Q: What surface does the binder cover on this target, an HTH hxlR-type domain-containing protein from Pseudomonadota?

Target sequence: MTKKVIEPSTRGSKTGRPIMVLFDILGRRWSMRILWELNQKSHTFNKLRRDCDNVSPSTLKLRLTELQEHNLVKHIGDEGYTLTPIGFELMDKISYLRDWADKWKTVS

Starting sequence of the minibinder: NGPTAEDMIKLHSERNPEIKKYSEEYPEEFLKSVQDLIKDFDDKVKSGELDFPTKEFALLVKLLAVELFSKELVEDIKRRQ

The predicted pose of the binder on its target:
């Protein structure tokens, strides 16, 4: 009998298993929308706000800070926000899985 | 209805030789473990602990979670050998 083990965070980290960290990050409101928009091109803070239905600045800042803490997003001077290399790899995986899911629905 | 645990294991096996090898060698353990993960994920979505903008995004995150979990399960099995 196999069991999943979810271990508590240590030293103020929210880290349990890496998979549960991913759930927390991607499941927060606006996080996937931000990643999707930044996958298209870099965005300034104000442009991201508009793309996220004029979300409050404090909410958007909180989401961006979390994505930066997990090395998915970075801020580059005048270019604003962009994905990191790991962030682009994540979005490539998501794009592949979306293509599979679309195909699966067609043949299922 | 969406893809089953078997559908997702098959998907990830097509691109990851180690997932393919160990899911075929330990099929009951792999299937049960992935089913348990999916149930936990679905329960968290239903409770609101996970909040996705669309059902499509929820499915994509679930597919990714199964991939990452399958890789961890492979490593756990390898450590037992």
């Amino acid at each position: 009998m196999t069991k999943k083990v979810i271990e508590p965070s240590t030293r103020g980290s929210k880290t349990g298993r890496p998979i549960m960290v991913l759930f927390d990050i991607l499941g927060r409101r606006w996080s996937m929308r931000i990643l999707w928009e930044l996958n298209q091109k870099s965005h300034t803070f104000n442009k991201l706000r508009r793309d996220c239905d004029n979300v409050s600045p404090s909410t958007l800042k909180l989401r961006l800070t979390e994505l930066q803490e997990h090395n998915l997003v970075k801020h580059i001077g005048d270019e604003g926000y962009t994905l990191t290399p790991i962030g682009f790899e994540l979005m490539d995986k998501i794009s592949y899985l979306r293509d599979w899911a679309d195909k699966w629905k067609t043949v299922s | 209805n969406g893809p089953t645990a078997e559908d997702m294991i098959k998907l990830h096996s097509e691109r990851n030789p180690e997932i393919k090898k160990y899911s075929e060698e330990y099929p009951e353990e792999f299937l049960k473990s992935v089913q348990d993960l999916i149930k936990d994920f679905d329960d968290k979505v239903k409770s609101g602990e996970l909040d996705f903008p669309t059902k499509e995004f929820a499915l994509l995150v679930k597919l990714l979670a199964v991939e990452l979990f399958s890789k961890e399960l492979v490593e756990d099995i390898k450590r037992r050998q």

A: A largely hydrophobic, helical face, including the target's Ile19, Leu22, Phe23, Leu26 and Met32 and a stretch from Lys93 to Trp104. The binder's fourth helix supplies much of the packing. Every structure and binding outcome here is computed; none is measured.

Q: The binder's Asp51, in a loop, makes a backbone hydrogen bond with the target's Gly27. True or false: D51E weakens predicted binding.

A: False; predicted binding barely shifts. Glu51 keeps the charge and the bond, which does not involve the side chain. The starting design remains the running best.

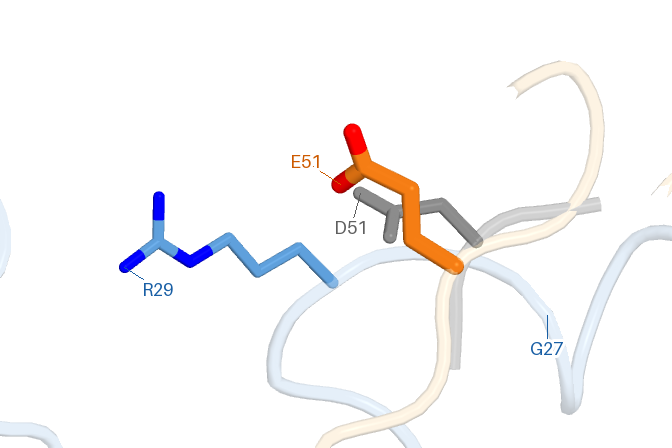
D51E beside the target's Gly27 and Arg29, with the old side chain gray, the new one orange and target residues blue. In every panel, a dashed line is a polar contact in that particular model; the text counts only contacts that most of the models share.

Q: Arg15, in the binder's first helix, rests against the target's Tyr96. If R15F were made, would binding suffer?

A: Yes, it is predicted to suffer, and the mutation is dropped. The variant has no reliable placement on the target, so contacts cannot explain the loss.

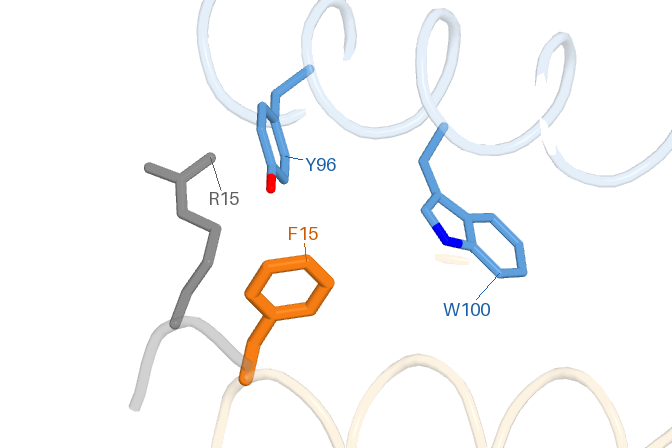
R15F with the target's Tyr96 and Trp100.

Q: Phe69, in the binder's fourth helix, touches the target's Ile19. Would F69D hurt how the binder sticks?

A: No real effect is predicted, but the variant's position on the target is uncertain, so this is weak evidence that the ring is dispensable. Phe69 stays.

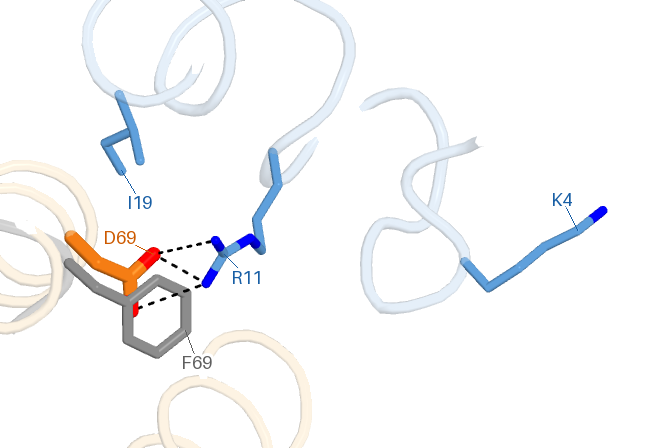
F69D with the target's Lys4, Arg11 and Ile19.

Q: Phe57, in the same helix, lies against the target's Met32. Could F57D boost affinity?

A: Yes, the predicted boost is large, and this variant becomes the running best. Asp57 still touches Met32 and adds a hydrogen bond to the target's Trp36, whose ring NH suits a carboxylate. The binder's Asp51 gains a salt bridge with the target's Arg29, and its Phe52 reaches Met32, although its Leu11 loses the target's Tyr96. The smaller, polar side chain may let the neighbouring loop settle closer.

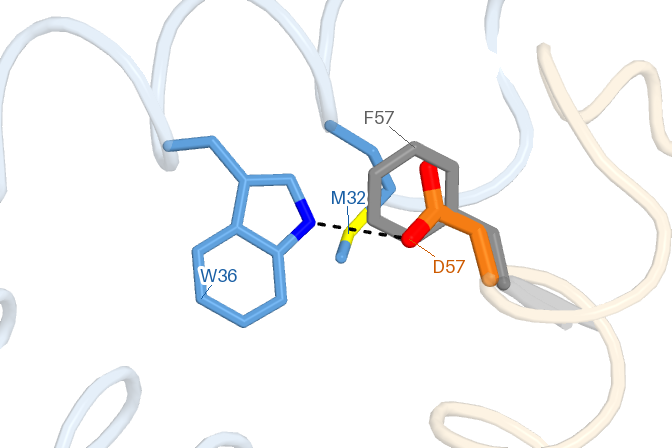
F57D with the target's Met32 and Trp36.

Q: Pro53, in that binder loop, now also touches the target's Met32. What happens to binding with P53N added?

A: It is predicted to go up, making F57D+P53N the running best. Asn53 lies against the target's Trp30 and hydrogen-bonds to its backbone. The binder's Asp51 adds a backbone bond to Arg29 and its Leu11 regains Tyr96, while its Phe52 leaves the target's Leu26. Proline has no hydrogen to donate, so an amide probably suits this stretch of target backbone better.

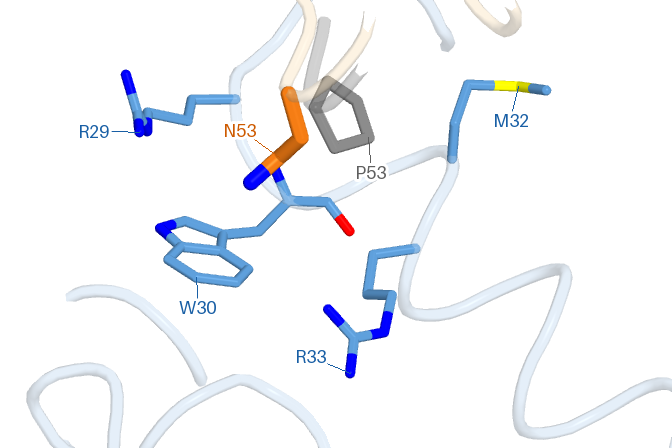
P53N with the target's Arg29, Trp30, Met32 and Arg33.

Q: Leu73, in the binder's fourth helix, has no lasting target contact. Give a verdict on L73S: tighter, looser or the same?

A: The same, by prediction, so it is not kept. Ser73 makes no consistent contact either. The binder's Leu37 picks up the target's Ile19, to no evident benefit.

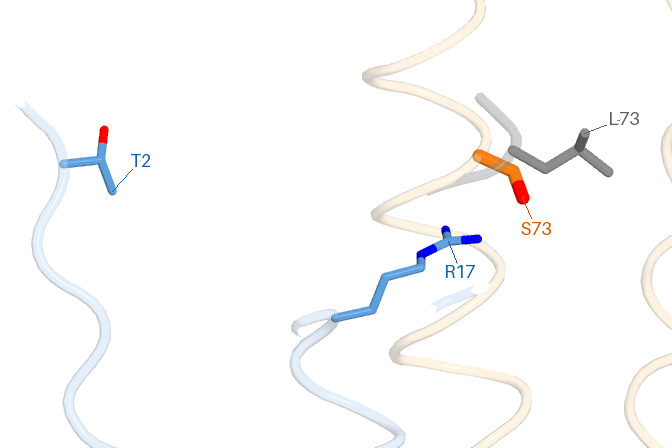
L73S with the target's Thr2 and Arg17.

Q: The binder's loop residue Glu49 only grazes the target's Gly27. True or false: E49R weakens predicted binding.

A: False; the prediction hardly moves, and Glu49 stays. Arg49 grazes Gly27 too, and such a marginal contact probably makes charge unimportant here.

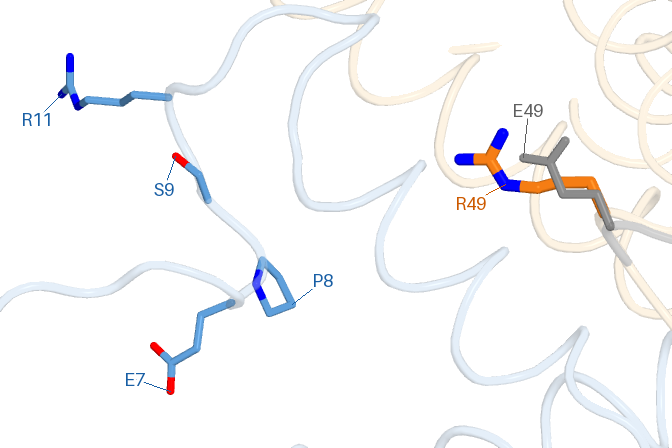
E49R with the target's Glu7, Pro8, Ser9 and Arg11.

Q: Asp7, in the binder's first helix, touches and hydrogen-bonds to the target's Trp104. If D7E were made, would binding suffer?

A: No, it is expected to hold steady. Glu7 preserves both interactions, suggesting that either acid can reach. Asp7 is retained.

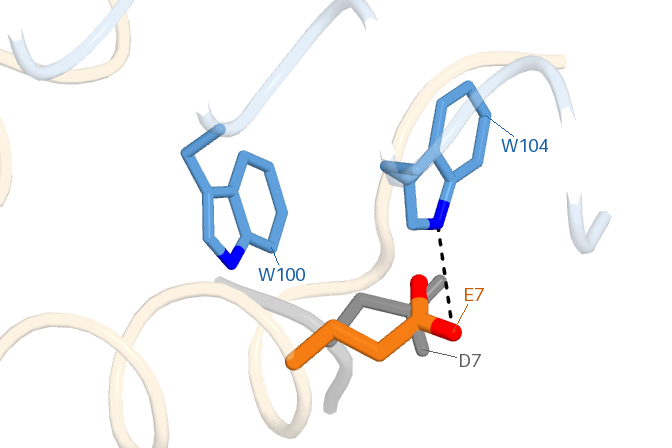
D7E with the target's Trp100 and Trp104.

Q: Ser23, in the binder's second helix, makes no stable contact with the target. Would S23A hurt binding?

A: No, the predicted effect is negligible, presumably because Ala23 is also away from the interface. The running best stands.

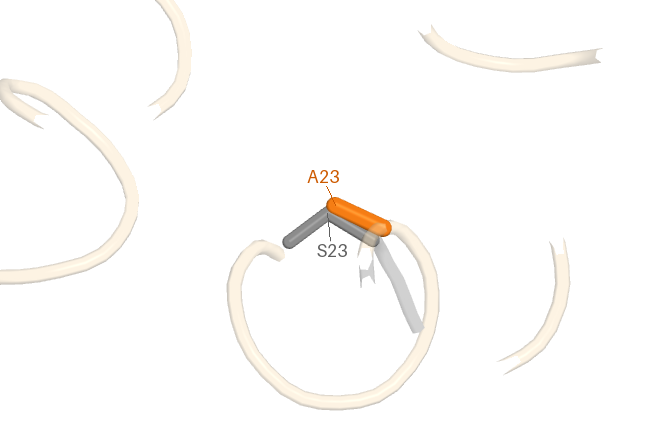
S23A, with no target residue near enough to be drawn.

Q: Pro3, in the binder's opening loop, sits against the target's Trp100 and Trp104. Could P3F boost affinity?

A: No, it is predicted to reduce binding and is discarded. Phe3 touches the target's Ala101 and Trp104, and the binder shifts. Its Leu64 gains the target's Phe23, but its Asp7 loses the bond to Trp104, Leu11 loses Tyr96 and Leu63 loses Trp100. The larger ring seems to pry its neighbours off this aromatic patch.

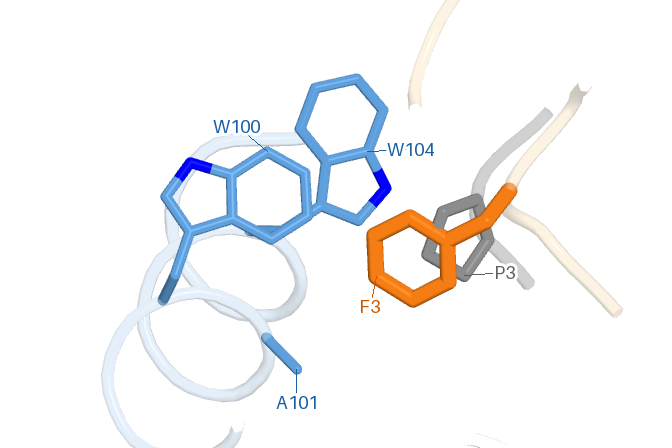
P3F with the target's Trp100, Ala101 and Trp104.

Q: Back to the binder's Leu73, which has no regular partner on the target. What happens to binding in the L73V variant?

A: It is predicted to stay put. Valine, like serine, finds no steady partner, so this position probably contributes little. Leu73 remains.

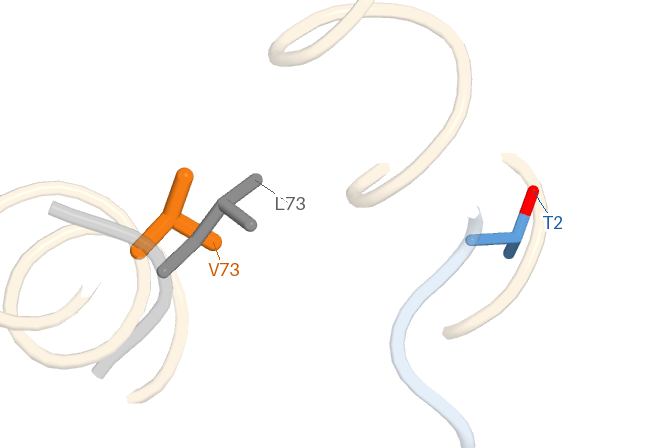
L73V with the target's Thr2.

Q: The binder's Asn53 touches the target's Trp30 and bonds to its backbone. Is N53Q tighter, looser or the same?

A: The same, as modelled, and Asn53 stays. Gln53 keeps both interactions and also touches the target's Arg29. The binder's Phe52 regains Leu26, while its Asp51 loses the backbone bond to Arg29. The shared amide appears to matter more than side-chain length.

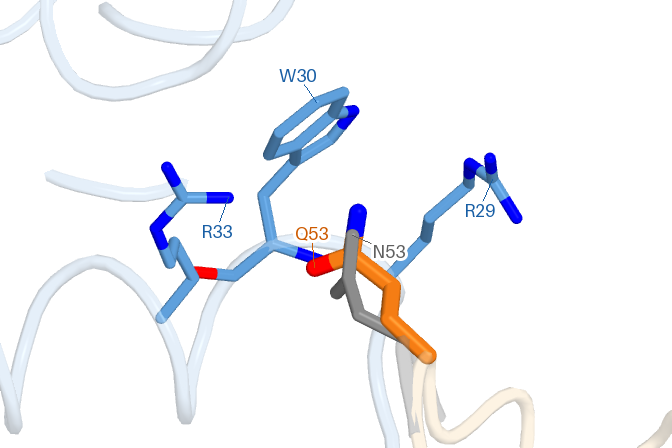
N53Q with the target's Arg29, Trp30 and Arg33.

Q: Gly2, in the binder's opening loop, just brushes the target's Trp104. True or false: G2V weakens predicted binding.

A: False; predicted binding is little changed, and Gly2 is kept. The binder shifts, but Val2 still only brushes Trp104, so its extra bulk apparently adds little.

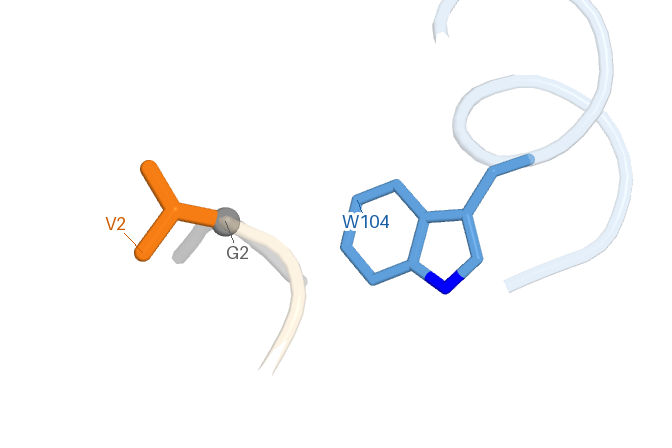
G2V with the target's Trp104.

Q: Glu67, in the binder's fourth helix, forms a salt bridge with the target's Lys93. If E67Y were made, would binding suffer?

A: No, it is predicted to hold steady, so Glu67 stays. Tyr67 loses the bridge and finds no lasting replacement. The bridge may be worth little, as is common where water competes for the charges.

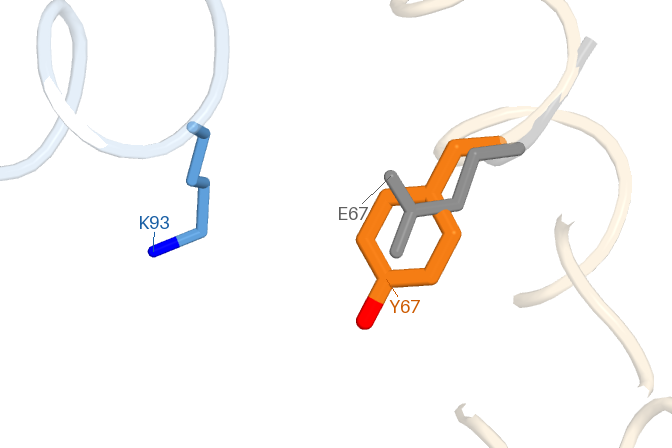
E67Y with the target's Lys93.

Q: The binder's loop residue Leu50 leans on the target's Phe23. Would L50I hurt binding?

A: No real change is expected, and Leu50 remains. Ile50 keeps Phe23 and also touches the target's Gly27. Similar size and hydrophobicity probably make the two interchangeable.

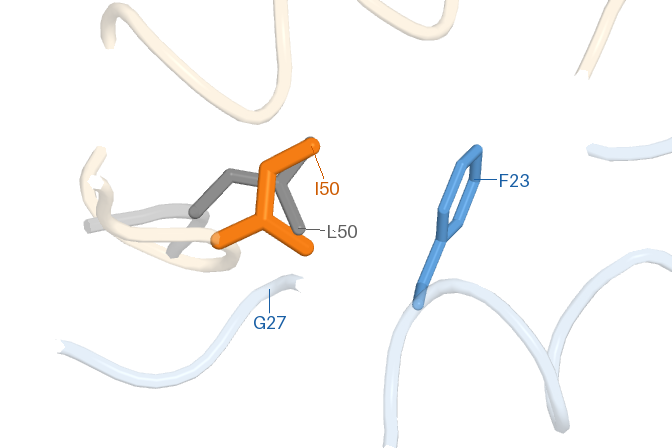
L50I with the target's Phe23 and Gly27.

Q: Leu63, in the binder's fourth helix, nestles against the target's Leu97 and Trp100. Could L63F boost affinity?

A: No, predicted binding falls, and the mutation is dropped. Phe63 keeps both partners and the binder's Phe52 regains the target's Leu26, but its Asp7 loses the hydrogen bond to Trp104. The added bulk may disturb the fit nearby.

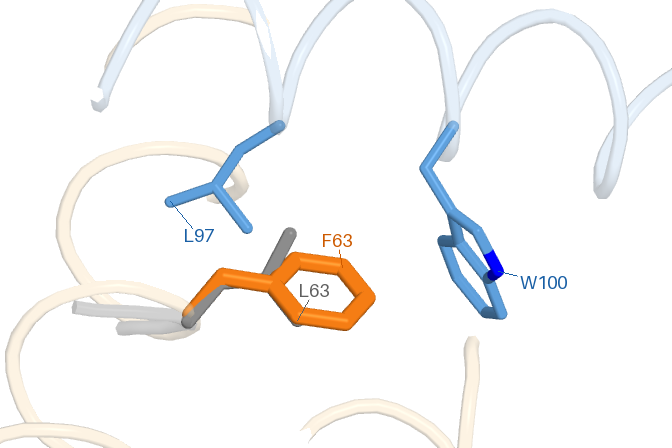
L63F with the target's Leu97 and Trp100.

Q: Which design is best overall?

A: F57D+P53N, which has a confidently modelled interface and far better predicted binding than the start.

Final sequence: NGPTAEDMIKLHSERNPEIKKYSEEYPEEFLKSVQDLIKDFDDKVKSGELDFNTKEDALLVKLLAVELFSKELVEDIKRRQ

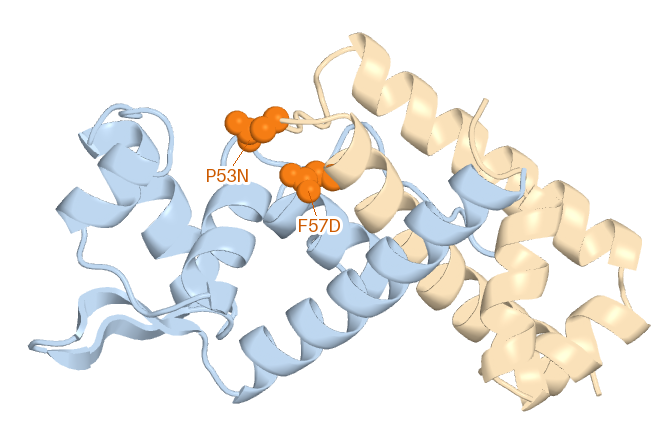
The whole final complex, with the target pale blue, the binder pale orange and the side chains that differ from the start as orange spheres.

Q: What does this target want from a binder?

A: The predictions favor a hydrophobic core with well-placed polar partners. In the model, the binder's Leu60, Val61, Leu63 and Leu64 cover target residues including Leu22, Leu26, Ile94 and Leu97, while its Phe41, Leu50 and Ala65 meet Phe23. Of these, only positions 50 and 63 are tested.

The predicted gains come from aspartate at binder position 57, facing the target's Trp36, and an amide at 53, facing the backbone of Trp30. The acid at 51 pairs with the target's Arg29, and either acid at 7 bonds to Trp104.

Near the target's Tyr96, Trp100 and Trp104, the predictions favor keeping the binder's Pro3, Arg15 and Leu63 and avoiding phenylalanine at all three. The mutations at positions 3 and 63 both cost the hydrogen bond to Trp104, which suggests it is worth protecting.